Engineer: An isoleucine on a short helix sits in the site this antibody Fv is modelled against. The target is a YgdI/YgdR family lipoprotein from Periweissella: MLKKLLLIPLAATSGLLLAGCGSSTLDGSYKGHLNLIGTRSTETLEFNGHHVTALQNGAKTGETGTYVLNGKQVKLNIDNAHMTFNVTNHGNDLVVTDADGIKALAHGTPYLKIAGQ

The starting design is: VH: EVQLQESGPSLVKPSQTLSLTCSVTGDSITNDYWSWIRKFPGNKLEYMGYIYYDGYIKYHPSLKSRISITRDTSKNQYYLQLNSVTTEDTATYYCARIDMDYWGQGTSVTVSS VL: DIVLTQSPATLSVTPGDSVSLSCRASQSVTNILHWYQQKSHESPRLLIKYASQSLSGIPSRFSGSGSGTDFTLSINSVETEDFGMYFCQQLHGRPWTFGGGTKLEIK

Analyst: Every structure and change in binding here is a computational prediction, not an observation. H: and L: mark the antibody's heavy and light chains, target residues have no prefix, and each chain is numbered sequentially.

That isoleucine, Ile102, lies against L:Ile32, L:Tyr50 and L:Leu91. The heavy chain meets Leu105 and His107, while H:Lys58 and L:Arg94 form salt bridges with Asp98.

Engineer: Does L:L91V, in CDR-L3, damage the interface?

Analyst: No, predicted binding holds about level. The shorter valine still rests against Ile102, though the backbone hydrogen bond between them goes. H:Tyr33 gains a bond to the Leu105 backbone, H:Tyr56 swaps the Thr97 backbone for that of Ala104, and L:Arg94 loses its bridge to Asp98. These shifts may cancel out. The starting design stays.

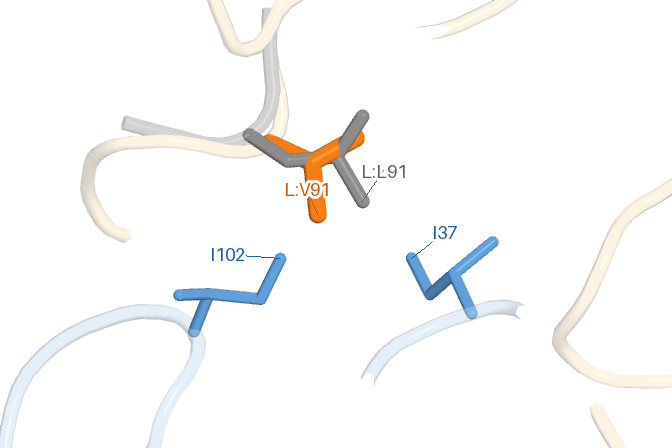
L:L91V near Ile37 and Ile102, with the old binder laid onto the new pose, the old side chain gray, the new one orange and target residues blue. In every panel, a dashed line is a polar contact in that particular model; some don't hold up in repeat predictions, and the text doesn't count them.

Engineer: Is the candidate with H:K58R and L:I32Y worse at binding than the starting design?

Analyst: No, it is predicted to be better, and both replacements carry forward. In CDR-H2, arginine keeps the salt bridge to Asp98, and in CDR-L1, tyrosine offers Ile102 a broad ring. H:Tyr33 gains hydrogen bonds to His107 and the Leu105 backbone, and L:His92 pairs backbones with Gly101. The bonds from H:Asp54 to His107 and H:Tyr56 to Thr97 disappear. Neither replacement can take the credit alone.

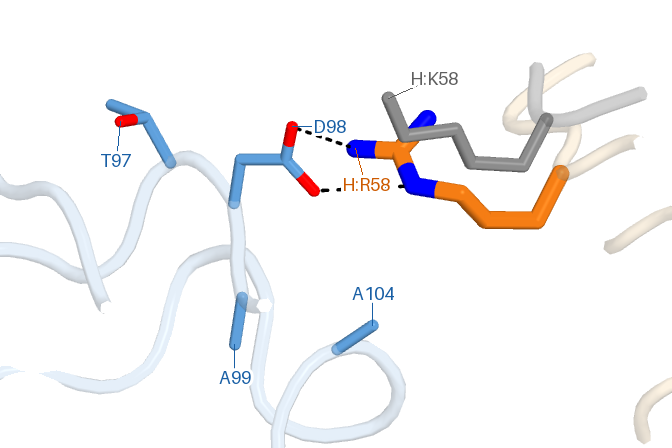
H:K58R beside Thr97, Asp98, Ala99 and Ala104.

Engineer: Tell me what H:D54N does to affinity.

Analyst: It lowers predicted affinity sharply and is dropped. This CDR-H2 aspartate only grazes His107 in the best design so far, yet with asparagine the model finds no reliable placement. The side chains are similar in size, so the negative charge may matter, but that faint contact does not explain the loss.

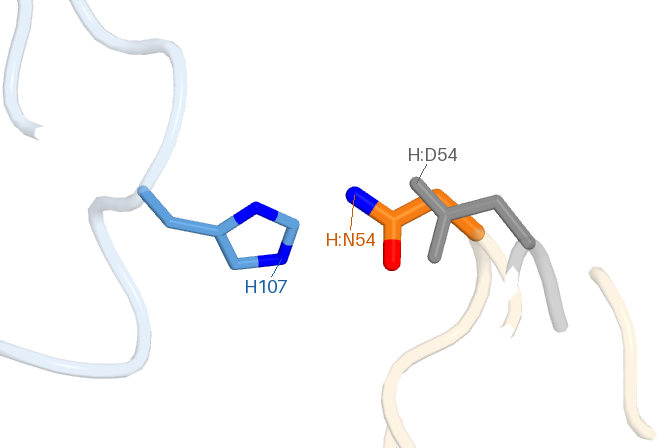
H:D54N near His107, with the variant laid onto the earlier design's pose.

Engineer: Is H:Y50H a gain or a loss for binding?

Analyst: Seemingly a large loss, as computed, so tyrosine stays. This CDR-H2 ring leans on Leu105, and the histidine candidate has no trustworthy pose. A smaller, more polar ring plausibly covers that hydrophobic side chain less well.

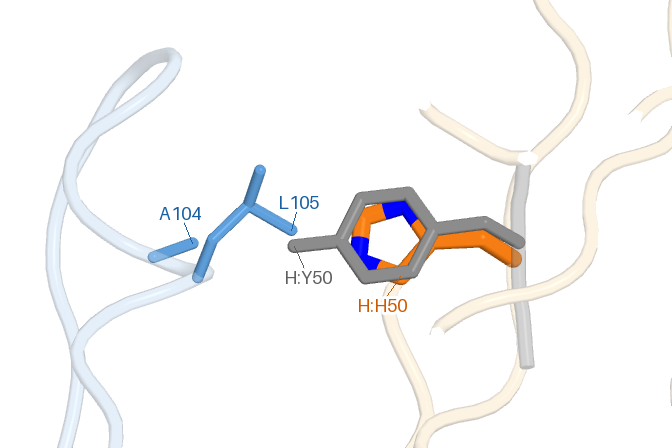
H:Y50H beside Ala104 and Leu105.

Engineer: Do H:R58Q and L:S28G together harm the interface?

Analyst: No, they are expected to benefit binding, and this becomes the best design so far. Glutamine trades the Asp98 salt bridge for hydrogen bonds to Asp98 and the Ala99 backbone, so a neutral amide may suit this strand. Neither serine nor glycine at the CDR-L1 position touches the target steadily, and L:His92 loses its backbone bond to Gly101. This candidate cannot separate the two replacements' effects.

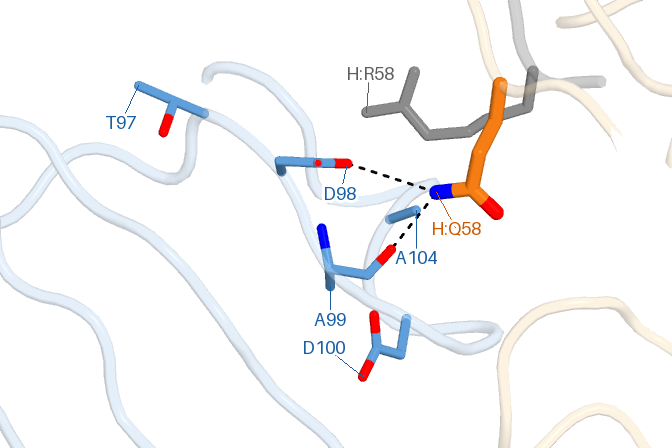
H:R58Q with Asp98, Ala99 and Asp100.

Engineer: Is H:Q58K with L:H92Y worse than the best design so far?

Analyst: Yes, far worse in the prediction, and neither is kept. Beforehand, H:Gln58 bonds to Asp98 and Ala99, while L:His92 in CDR-L3 nestles against Asp79 and Ala81 and bonds to the Asp79 backbone. Afterwards, no dependable complex emerges. Tyrosine may crowd that spot, or lysine may be a poor substitute for the amide.

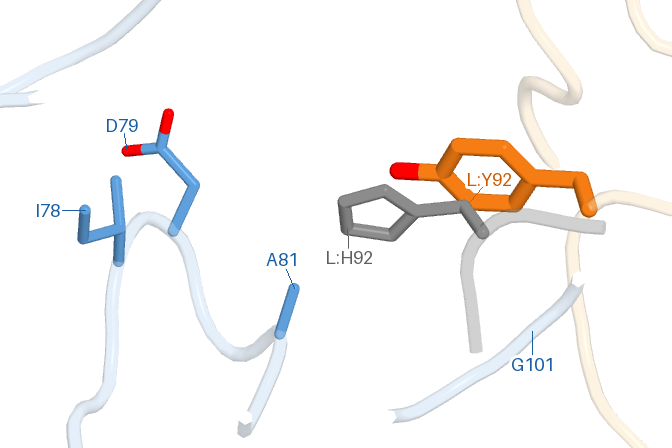
L:H92Y near Ile78, Asp79, Ala81 and Gly101.

Engineer: What do H:Q58R and L:H92K do to affinity?

Analyst: They lower it greatly in the model, and both are discarded. Arginine restores the Asp98 salt bridge in place of glutamine's hydrogen bonds. Lysine gives up histidine's hold on Asp79 and Ala81 and merely brushes Asp100 and Gly101. Adding positive charge near aspartates is apparently not enough.

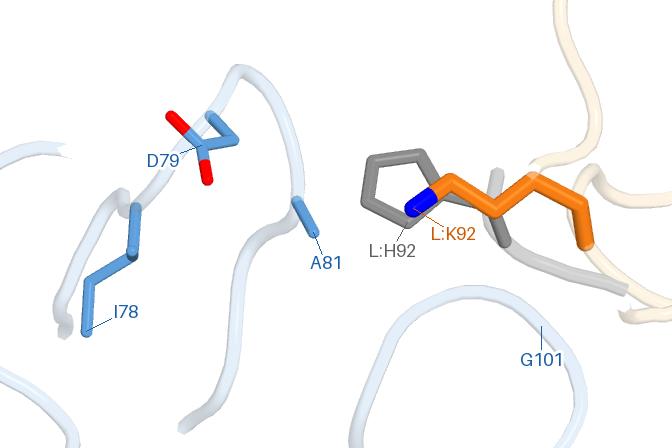
L:H92K near Ile78, Asp79, Ala81 and Gly101.

Engineer: Is H:I98L with L:Y32S a gain or a loss?

Analyst: A heavy predicted loss, so neither carries forward. H:Ile98 in CDR-H3 contacts Leu105 and L:Tyr32 covers Ile102, but the candidate cannot be placed with confidence. Leucine moves a branch point and serine removes a ring, and either could spoil the fit against the helix.

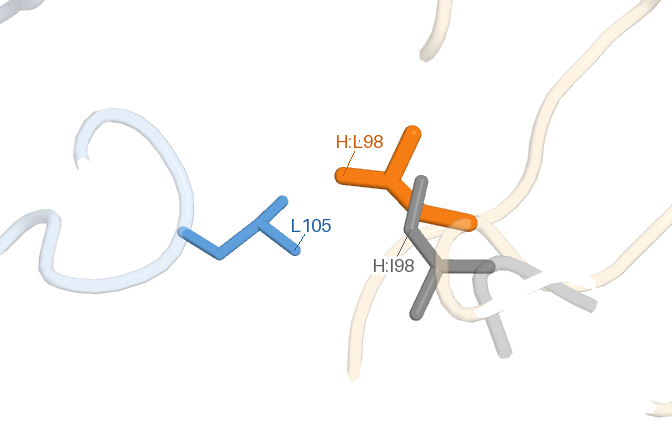
H:I98L beside Leu105, with the variant laid onto the earlier design's pose.

Engineer: Does pairing H:D54T with L:H92T damage the interface?

Analyst: Yes, binding is expected to suffer badly, and the pair is set aside. In the best design so far, H:Asp54 again hydrogen-bonds to His107, and L:His92 meets Asp79 and Ala81. Threonine lacks the aspartate's charge and the histidine's reach. Either could matter, but there is no convincing pose to show which.

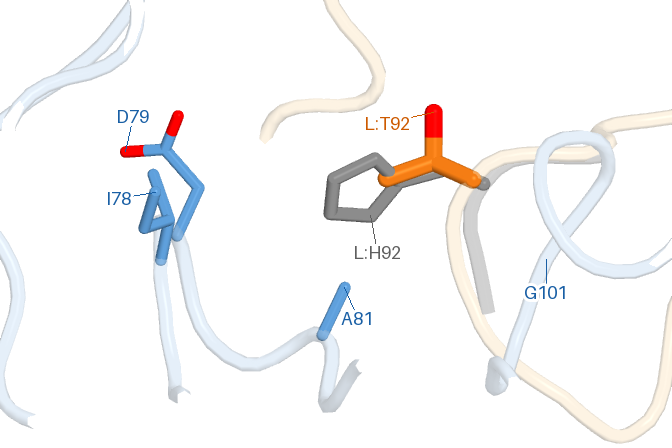
L:H92T near Asp79 and Ala81, with the variant laid onto the earlier design's pose.

Engineer: Is the candidate with H:Y56H and H:Q58L a worse binder?

Analyst: Yes, it is predicted to be worse, so both CDR-H2 replacements are dropped. Histidine stays against His107 but loses tyrosine's hydrogen bond to Asp98 and its contact with Ala104. Leucine cannot make glutamine's side-chain bonds and only skims Ala99 and Ala104. H:Tyr50 gains a bond to the Ala104 backbone, but L:His34 leaves Ile37 and L:Arg94 loses a salt bridge to Asp100. The acidic stretch may be left short of polar partners.

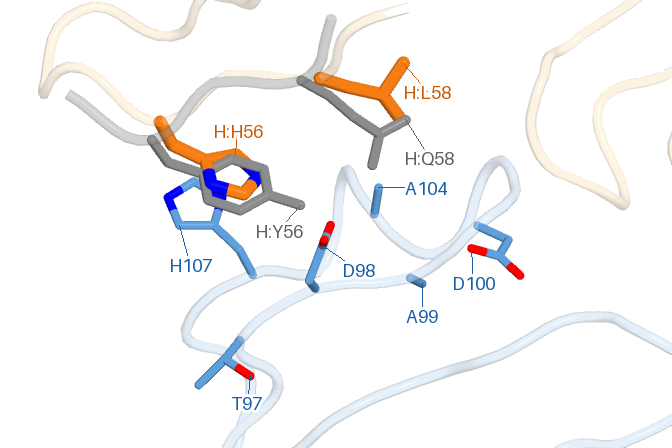
H:Y56H and H:Q58L with Asp98, Ala99, Ala104 and His107.

Engineer: Tell me what L:W96V does to affinity.

Analyst: It raises predicted affinity, making this the best design so far. The CDR-L3 tryptophan presses on Gly101 and Ile102, whereas valine hardly reaches Gly101. However, L:Gly93 now forms a backbone hydrogen bond with Gly101, and H:Asp99 meets Ile37. Removing the bulky ring may let the surrounding loops settle closer.

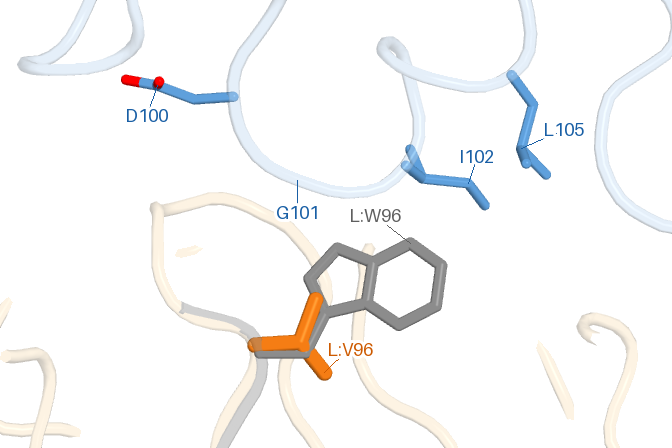
L:W96V with Asp100, Gly101, Ile102 and Leu105.

Engineer: Is H:Q58R alone a gain or a loss?

Analyst: A large loss by the prediction, so glutamine stays. Its hydrogen bond to the Ala99 backbone gives way to a salt bridge with Asp98. With this replacement isolated, I infer that the shorter, neutral side chain fits better here, despite the acid nearby.

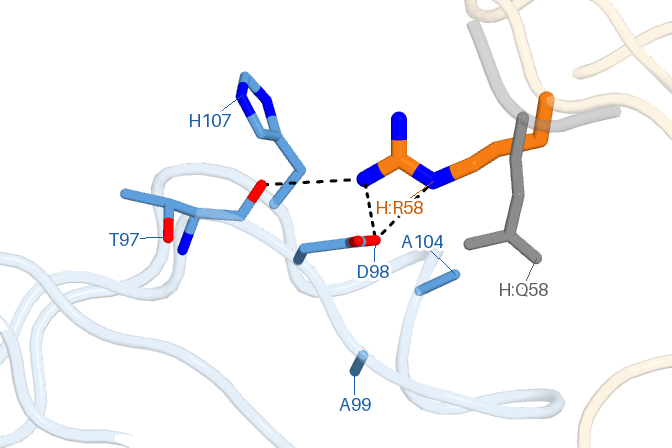
H:Q58R near Asp98, Ala99 and Ala104.

Engineer: Does H:Y33F combined with H:Q58R hurt the interface?

Analyst: Yes, modelled binding suffers greatly, and neither is kept. In CDR-H1, phenylalanine still lies on Leu105 but has no hydroxyl to bond to its backbone. Arginine bridges to Asp98 and Asp100 and keeps the Ala99 bond, while L:Tyr50 gains packing against Leu36. Those contacts look favorable and do not explain so large a loss. Since arginine alone also fares badly, the hydroxyl's worth remains unclear.

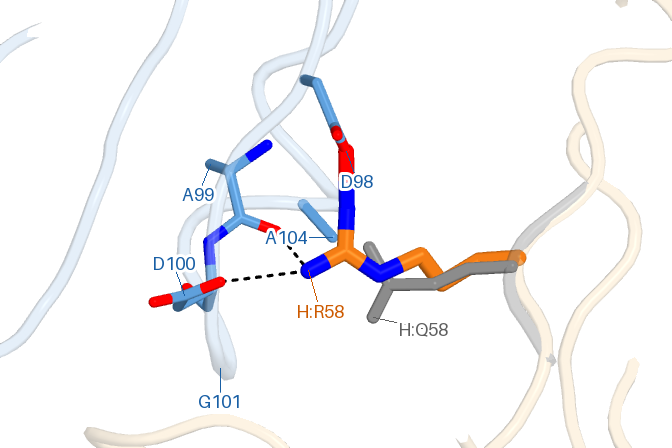
H:Q58R with Asp98, Ala99 and Asp100.

Engineer: Is L:L91V, on this background, worse than the best design so far?

Analyst: No, it is computed to be about equivalent, and leucine stays. Both residues touch Ile102 and pair backbones with it, while L:Tyr50 picks up packing on Leu36 and L:His34 loses Ile37. The position seems to accept either branched hydrophobic side chain.

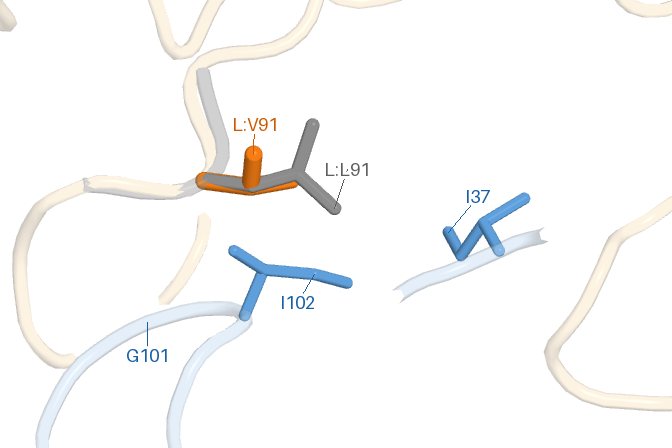
L:L91V beside Ile37, Gly101 and Ile102.

Engineer: What do H:Y56H and L:Y50R do to affinity?

Analyst: They lower predicted affinity steeply and are not retained. Histidine again keeps His107 but loses the bond to Asp98. In CDR-L2, arginine keeps Thr39 but forfeits tyrosine's contact with Ile102 and its bond to the Leu36 backbone. L:His34 also parts from Ile37. Each tyrosine combines packing with hydrogen bonding, so either replacement may contribute.

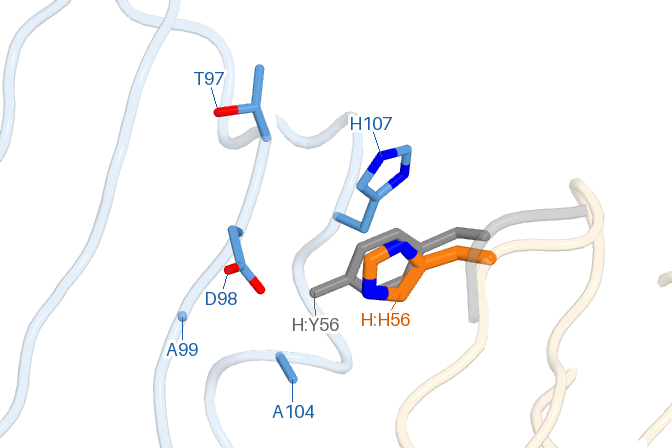
H:Y56H near Asp98, Ala104 and His107.

Engineer: Which design comes out best overall?

Analyst: The one carrying H:K58Q, L:S28G, L:I32Y and L:W96V. It is predicted to bind far better than the start, with moderate confidence in its interface: VH: EVQLQESGPSLVKPSQTLSLTCSVTGDSITNDYWSWIRKFPGNKLEYMGYIYYDGYIQYHPSLKSRISITRDTSKNQYYLQLNSVTTEDTATYYCARIDMDYWGQGTSVTVSS VL: DIVLTQSPATLSVTPGDSVSLSCRASQGVTNYLHWYQQKSHESPRLLIKYASQSLSGIPSRFSGSGSGTDFTLSINSVETEDFGMYFCQQLHGRPVTFGGGTKLEIK

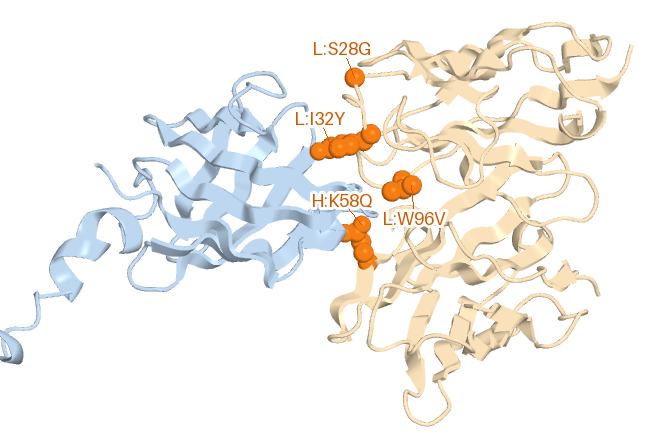
The whole final complex, with the target pale blue, the binder pale orange and side chains that differ from the start as orange spheres.

Engineer: What does this target want from a binder?

Analyst: The predictions favor hydrophobic cover for the helix: L:Tyr32, L:Tyr50 and L:Leu91, or valine there, around Ile102, with H:Tyr33 and H:Ile98 on Leu105 and H:Tyr50 on Ala104. They favor polar partners around it: H:Asp54 at His107, H:Tyr56 at Asp98, neutral H:Gln58 at the Ala99 backbone and L:His92 at Asp79, with L:Arg94 supplying salt bridges. Several of these preferences rest only on paired replacements or modelled contacts.

They also favor compact L:Val96 over tryptophan. The clearest things to avoid are asparagine for H:Asp54, histidine for H:Tyr50 and arginine for H:Gln58, even though that arginine makes a salt bridge.